# A minibinder against a Chloroflexota HMG-CoA reductase

A phenylalanine on a short helix near the N terminus was the landmark of this site, flanked by an isoleucine, a lysine and neighbouring loops. The target was hydroxymethylglutaryl-CoA reductase from Chloroflexota, possibly just one domain of it. Binding was never measured; every structure and outcome here was computed.

Target sequence: MAVIPSFILKKLYVSGSLRNTGEGCQLQIKNTLAPATITGIGPVTIDGREYSPADVIVQRGNESLSAAEASATRPISFDINTVVTITIKNVTLTPGEHHIGLDVTSREAGRLKWDIADSVGG

Starting binder, 70 residues: ETLKEAQYKFFMGLFDMIGKNFKYIDENGKPPSENAITLEELKEFLKILRKSFKKFLKEVKEEEEKEGNQ

Folding the sequences together gives this model.
Amino acid sequence: MAVIPSFILKKLYVSGSLRNTGEGCQLQIKNTLAPATITGIGPVTIDGREYSPADVIVQRGNESLSAAEASATRPISFDINTVVTITIKNVTLTPGEHHIGLDVTSREAGRLKWDIADSVGG
Amino acid sequence: ETLKEAQYKFFMGLFDMIGKNFKYIDENGKPPSENAITLEELKEFLKILRKSFKKFLKEVKEEEEKEGNQ
Repeated sequence: MAVIPSFILKKLYVSGSLRNTGEGCQLQIKNTLAPATITGIGPVTIDGREYSPADVIVQRGNESLSAAEASATRPISFDINTVVTITIKNVTLTPGEHHIGLDVTSREAGRLKWDIADSVGG
Repeated sequence: ETLKEAQYKFFMGLFDMIGKNFKYIDENGKPPSENAITLEELKEFLKILRKSFKKFLKEVKEEEEKEGNQ
């Protein structure tokens, strides 16, 4: 049984943050739950299509790293009220609603897999 | 810090968040945020959290009993 249900995890998504940029598309997650240590990030899905963590950039404050670098030996701190920006490189989303699947592993809570939906260009 | 210590702190953080943010739950006179938790969502979350925490405490107790058998 997952410690954090998906309907709670959906609340972390910053509504309206899904957008295209010059680097790709991006979205934001804010930790409103509890301090967490991220030890792995799996593929991001967009409308069912998988994107390797190697093609995903995670930004926290002024720091930026590839999602593929998150590991037990090189974890990402995710403190309460911290906002993380996730960019999927070289992706441009069409206007309208998209479904984004997220898959991360927390030292404290185990594997957290959930999805969100938001619109672009509206 | 051990995995159990980290997990304990994580549970305490969740309980603290619920206590501090309970006022954001009411759907009808409510915070404007889409991120607000409804009362029904809170009830379901608390059920899951209670089960998970009881399982965690049982695991801690079982580990203490193994150490005491030495």

The binder presented two helices and the loop between them. Its first helix met target Ile4, Leu33, Ala34 and the loop from Arg107 to Ala109, while its second lay against target Pro5, Phe7, Ile8 and Lys11. Each design was made from the current lead, initially the starting binder.

## The first helix and the target loops

Carrying A6F+F10E, the binder was predicted to attach less firmly. Its Phe10 had rested against target Ile4, Ala34, Glu108 and Ala109, and its Ala6 had grazed Glu108. The variant could not be placed with confidence. A carboxylate would plausibly suit that largely nonpolar, partly acidic patch poorly, although added bulk at position 6 may also have mattered.

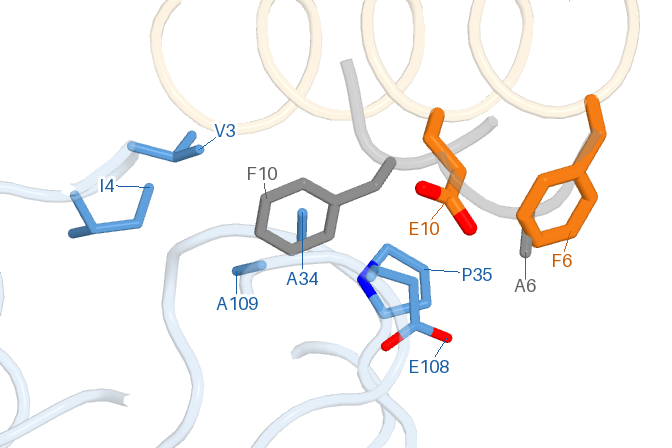
A6F+F10E is overlaid on the earlier pose near target Ile4, Ala34, Glu108 and Ala109, with old side chains gray, new ones orange and target residues blue. The close-ups each come from a single predicted structure, whose polar contacts are dashed; the text follows the consensus of the predictions, so the two can differ.

The computed outcome of K20R+E64L was a large gain in binding, and this design became the current lead. Neither original residue had held a steady contact; Arg20 now brushed target Thr32, while Leu64 made none. Elsewhere, binder Phe10 reached target Pro35, binder Phe11 and Ser52 met target Val3, and binder Glu34 lost its hydrogen bond to target Ser15. The benefit may therefore have been indirect.

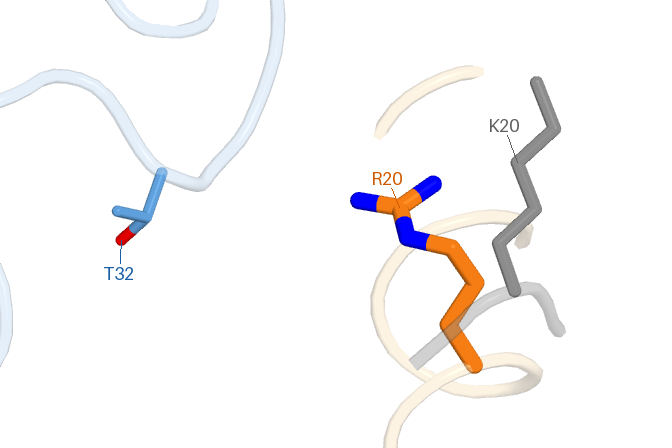
K20R is shown beside target Thr32.

Benchmarked against the current lead, L3V+L14Q ranked about equally for predicted binding and was set aside. The shorter Val3 of the binder loosened its hold on target Arg107. Gln14 kept the leucine's contact with target Leu33 but lost Ala34, suggesting that glutamine's methylenes could supply part of the packing.

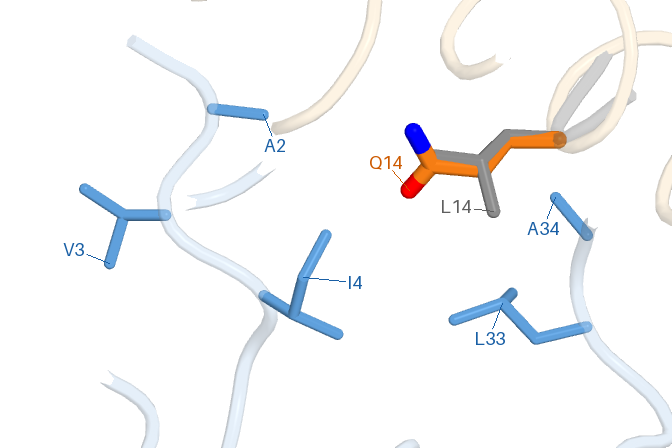
L14Q is shown near target Leu33 and Ala34.

## Both helices and the target's N terminus

With G13L+I48W, the binder was expected to attach far less firmly. Leu13 pressed on target Ala34, which the glycine had only skimmed. Where Ile48 had rested on target Pro5, tryptophan also covered Met1, Ala2 and Ile4 and hydrogen-bonded to the backbone of Ala2 and Val3. However, the pose shifted, and binder Phe10 lost target Pro35 and Glu108. The extra bulk apparently bought new contacts at the expense of established ones.

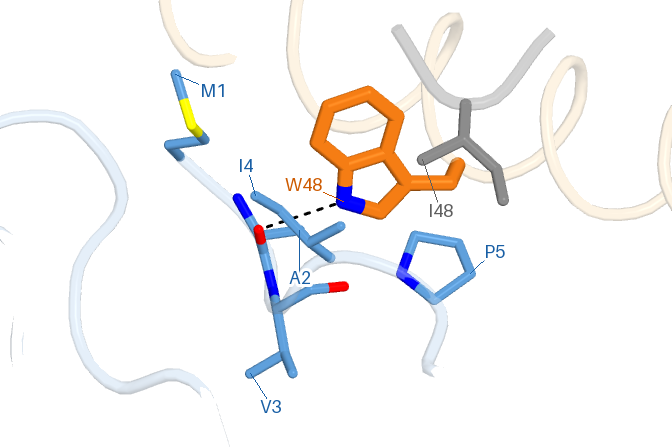
I48W is shown against target Met1 through Pro5.

The modelled result of E44A+L49T was a large loss of binding. Binder Glu44 had lain against target Phe7, and Leu49 had lightly touched target Val3; afterwards no reliable pose emerged. Alanine may have left the aromatic ring uncovered, or the β-branched threonine may have weakened the binder's helix.

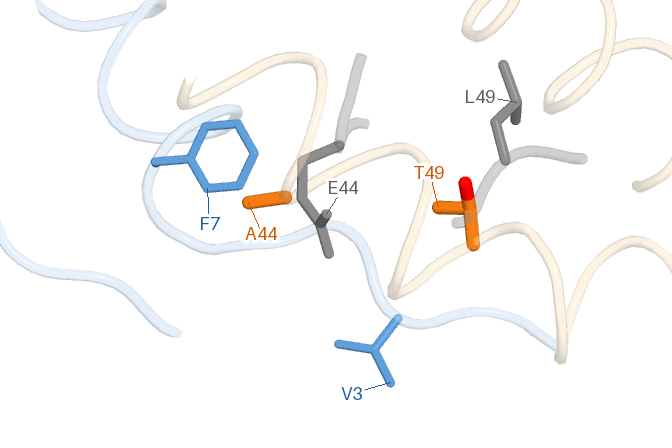
E44A+L49T is shown with target Val3 and Phe7.

The K4F+F22M design ranked higher for predicted binding and became the current lead. Neither position engaged the target steadily before or after, and some contacts elsewhere faded, including binder Leu3 on target Arg107. The contacts did not explain the gain.

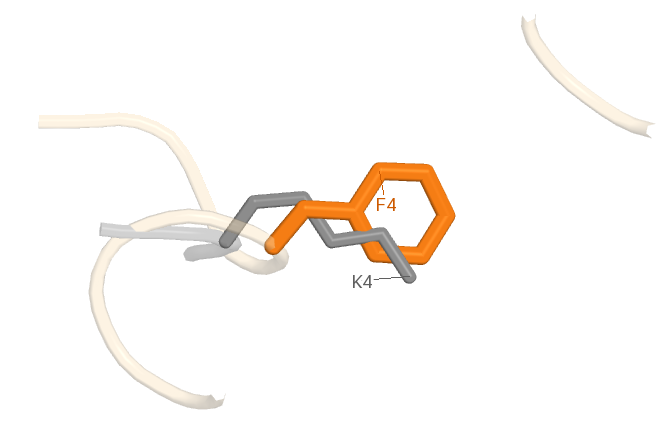
K4F is shown with no target residue close enough to draw.

Bearing T2E+S52W, the binder was predicted to hold less firmly. Glu2 gave up the threonine's faint contact with target Arg107. Trp52 lay on target Met1, Ala2 and Val3, which serine had merely approached, and hydrogen-bonded to the Ala2 backbone. Again, a tryptophan's extra contacts with this potentially mobile terminus came without a net benefit.

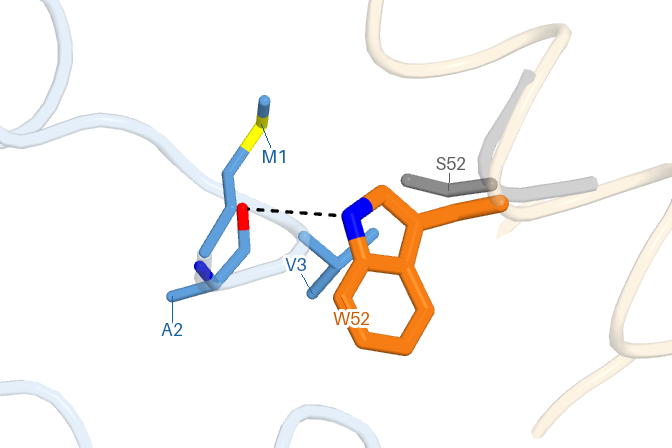
S52W is shown against target Met1, Ala2 and Val3.

## The connecting loop and the aromatic contacts

G13N+I37L produced no real change in computed binding and was not retained. Asn13 settled against target Pro35, whereas glycine had skimmed Leu33 and Ala34. In the binder's loop, Leu37 preserved the isoleucine's contact with target Ile8 and added Lys11. Both positions seemed to tolerate modest changes.

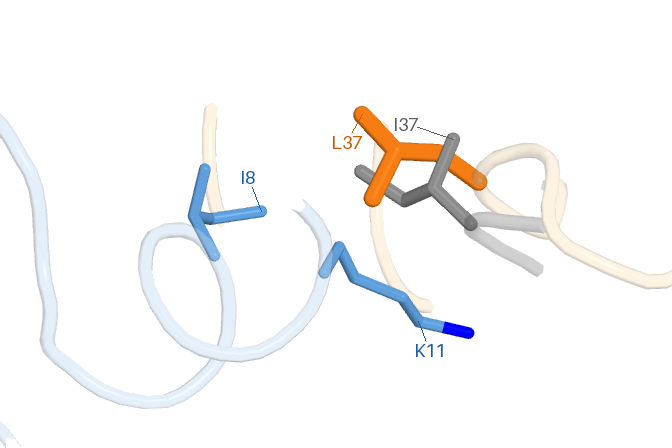
I37L is shown beside target Ile8 and Lys11.

Against the current lead, A6S+F10L ranked lower for predicted binding. Ser6 still grazed target Glu108, though no longer Arg107. Leu10 retained target Glu108 and Ala109 but lost the phenylalanine's reach to Ile4, Ala34 and Pro35. Hydrophobicity alone was probably insufficient, since spanning this patch seemed to need the broad ring.

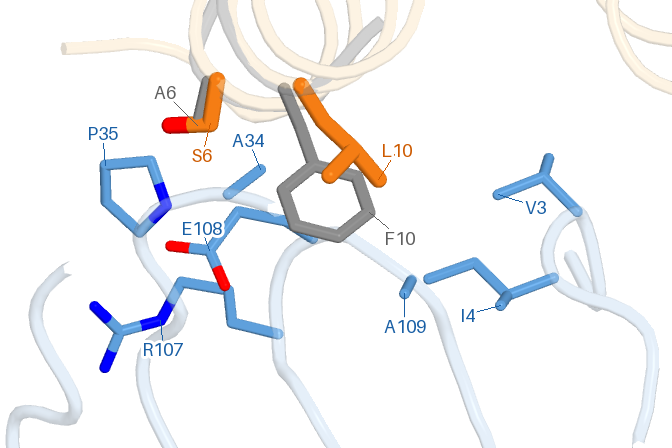
A6S+F10L is shown among target Ile4, Ala34, Pro35, Glu108 and Ala109.

## Around target Phe7 and Lys11

Carrying L3E+E41Q, the binder was expected to attach less firmly. Glu3 lost the leucine's slight contact with target Arg107, despite bringing a complementary charge. Gln41 stayed on target Phe7 but could not maintain the glutamate's salt bridge to Lys11. Losing that pairing with no substitute packing on the lysine may have contributed.

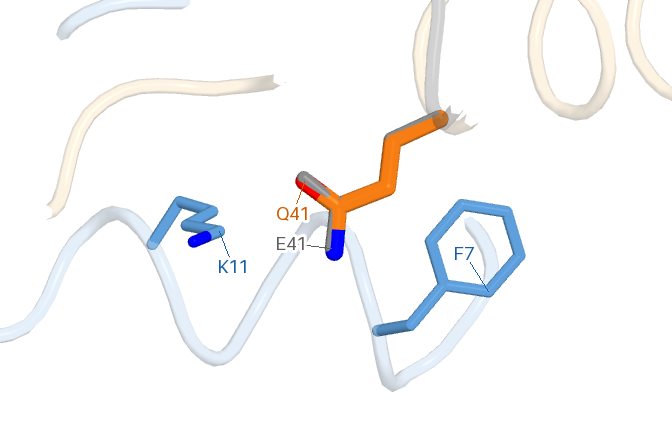
E41Q is shown with target Phe7 and Lys11.

The predicted outcome of M17I+E41Y was a steep loss of binding. Binder Met17 had lain on target Leu33, and Glu41 had engaged both Phe7 and Lys11; the variant found no dependable placement. Tyrosine removed the charge and may have crowded Phe7, while isoleucine lacked methionine's flexible reach.

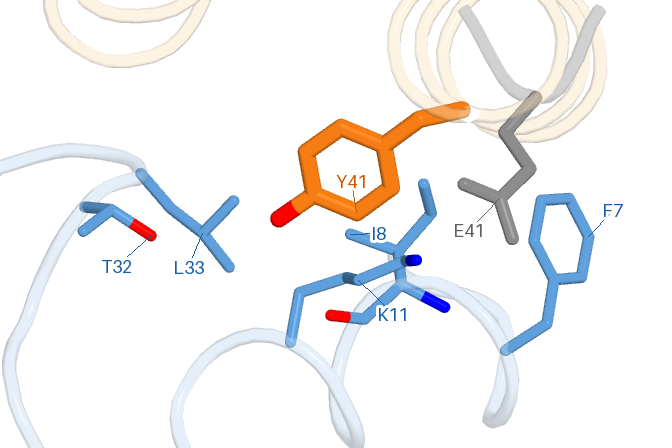
M17I+E41Y is represented by E41Y, overlaid on the earlier pose near target Phe7, Ile8 and Lys11.

The E41Y+F45L design likewise ranked far lower for computed binding, and its pose was uncertain. Besides removing the same salt bridge, it shrank the binder ring that had covered target Ile4, Pro5 and Ile8. Tyr41 was common to both losses and thus suspect, but was never tested alone.

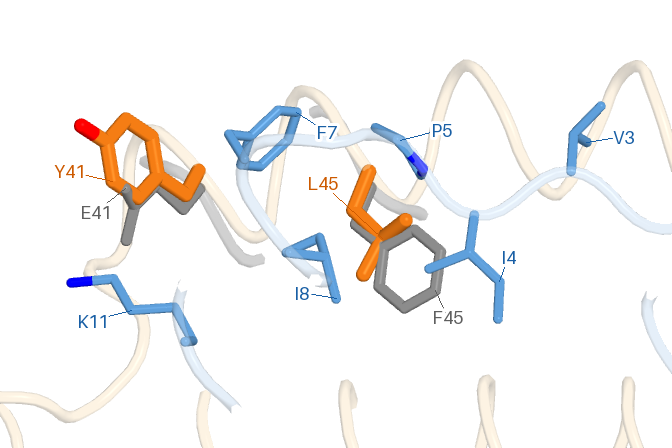
E41Y+F45L is shown with target Ile4, Pro5, Phe7, Ile8 and Lys11.

With A6H+L49D, the binder was predicted to attach far less firmly. Its Ala6 had only brushed target Arg107 and Glu108, and its Leu49 target Val3, yet the model could no longer settle on a pose. Histidine may have been too large, or aspartate may have disturbed nonpolar packing within the binder.

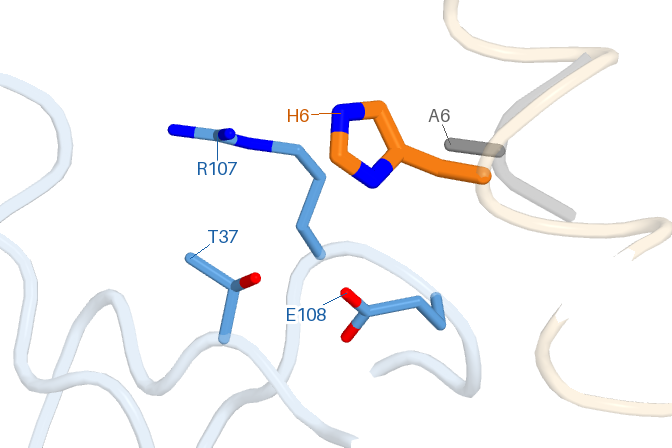
A6H is shown near target Arg107 and Glu108.

I37L+E41M brought no real change in modelled binding, so the current lead stayed. Leu37 again added target Lys11 to its contact with Ile8. Met41 kept target Phe7 and exchanged the salt bridge for packing against Lys11. The charge was thus dispensable in this pairing, perhaps because flexible nonpolar side chains could lie along the lysine's hydrocarbon stem.

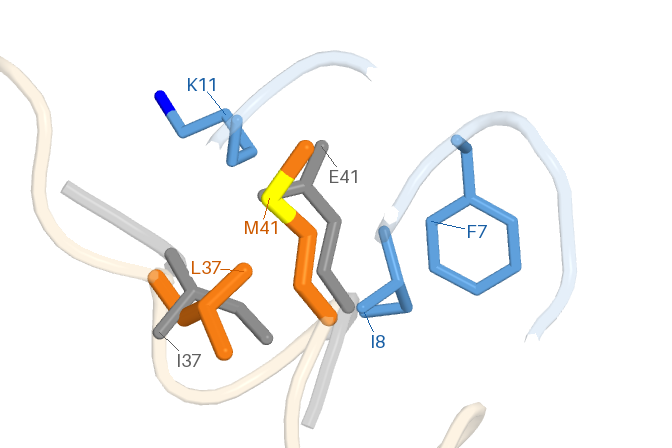
I37L+E41M is shown against target Phe7, Ile8 and Lys11.

## The surface around target Pro35

Compared with the current lead, Q7H+F10T ranked far lower for predicted binding. Binder Gln7 had leaned on target Glu108, next to the patch covered by Phe10, and the variant had no trustworthy pose. A small, polar threonine probably could not replace the ring, though histidine's share was unresolved.

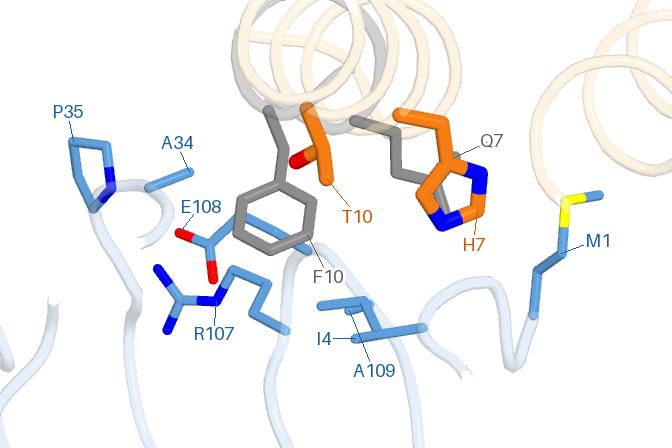
Q7H+F10T is shown among target Ile4, Ala34, Pro35, Glu108 and Ala109.

Bearing F10V+F11M, the binder was expected to hold far less firmly. Of the phenylalanine's partners, Val10 kept only target Glu108, and Met11 scarcely reached target Val3, on which Phe11 had rested. Losing both rings probably left too little nonpolar surface covered.

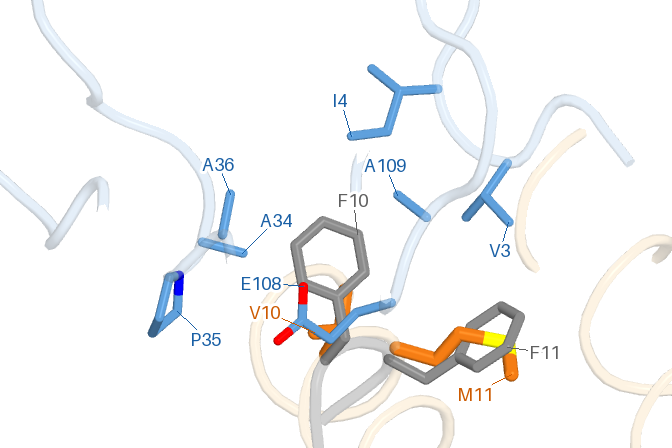
F10V+F11M is shown near target Val3, Ile4, Ala34, Pro35 and Glu108.

The computed outcome of G13D+I37P was a gain in binding, making this design the current lead. Asp13 moved beyond the glycine's light contacts to rest on target Pro35, and Pro37 kept the isoleucine's contact with target Ile8. Asn13 had also reached Pro35 without a gain, so that contact alone was an unlikely explanation. Proline may have stiffened the loop, or the new charge may have helped.

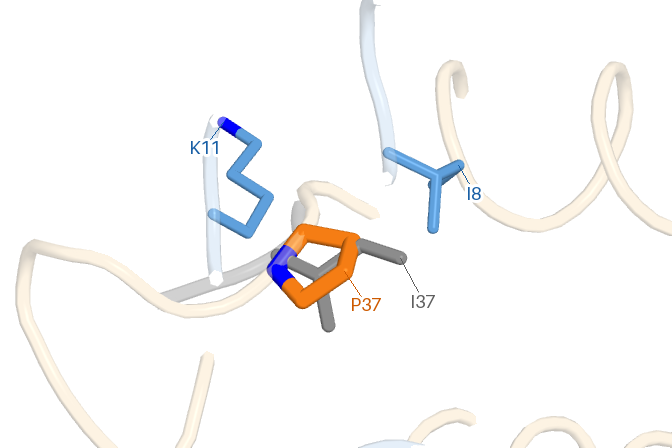
I37P is shown beside target Ile8 and Lys11.

Benchmarked against this lead, L3Y+M17E ranked far lower for predicted binding. Tyr3 lost the leucine's faint contact with target Arg107, and Glu17 only grazed target Thr32 and Leu33, where methionine had packed against Leu33. A charged group was plausibly a poor partner for that leucine.

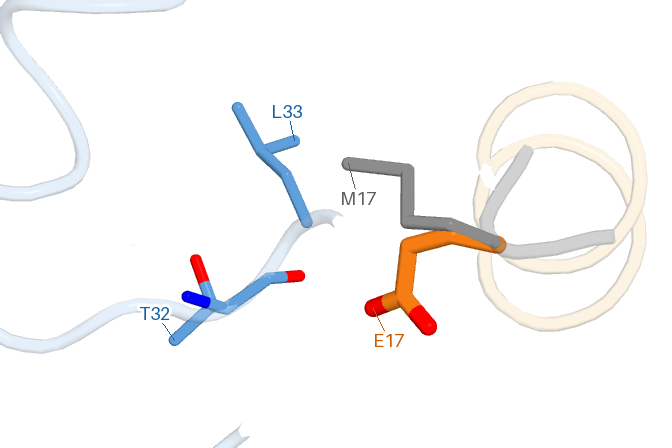
M17E is shown near target Thr32 and Leu33.

## The interface as a whole

The best design carried K4F+G13D+K20R+F22M+I37P+E64L. It ranked far above the starting binder for predicted binding, with a confidently modelled interface.

Final sequence: ETLFEAQYKFFMDLFDMIGRNMKYIDENGKPPSENAPTLEELKEFLKILRKSFKKFLKEVKEELEKEGNQ

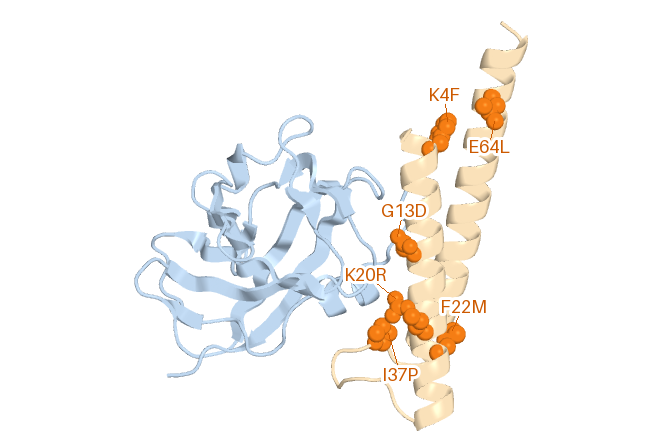
The final complex is shown with the target pale blue, the binder pale orange and side chains differing from the start as orange spheres.

Because replacements came in pairs, preferences at single positions remained inferences. On the binder's first helix, the predictions favored Phe10 spanning target Ile4, Ala34, Pro35, Glu108 and Ala109, supported by Phe11 on target Val3 and a flexible, nonpolar Met17 on target Leu33. Position 14 accepted leucine or glutamine, and position 6 fared best as alanine. Asp13 on target Pro35 and Pro37 on target Ile8 were favored together, as were the peripheral pairs Arg20 with Leu64 and Phe4 with Met22.

On the second helix, the predictions favored Phe45 over target Ile4, Pro5 and Ile8, Ile48 on target Pro5, and a nonpolar Leu49. Target Phe7 was best served by long, unbranched side chains at binder positions 41 and 44, with position 41 also engaging target Lys11 through charge or packing. The changes to avoid, by these predictions, were smaller or polar residues at 10, charge at 17, tyrosine at 41, polar residues at 49 and tryptophans pressed against the target's N terminus.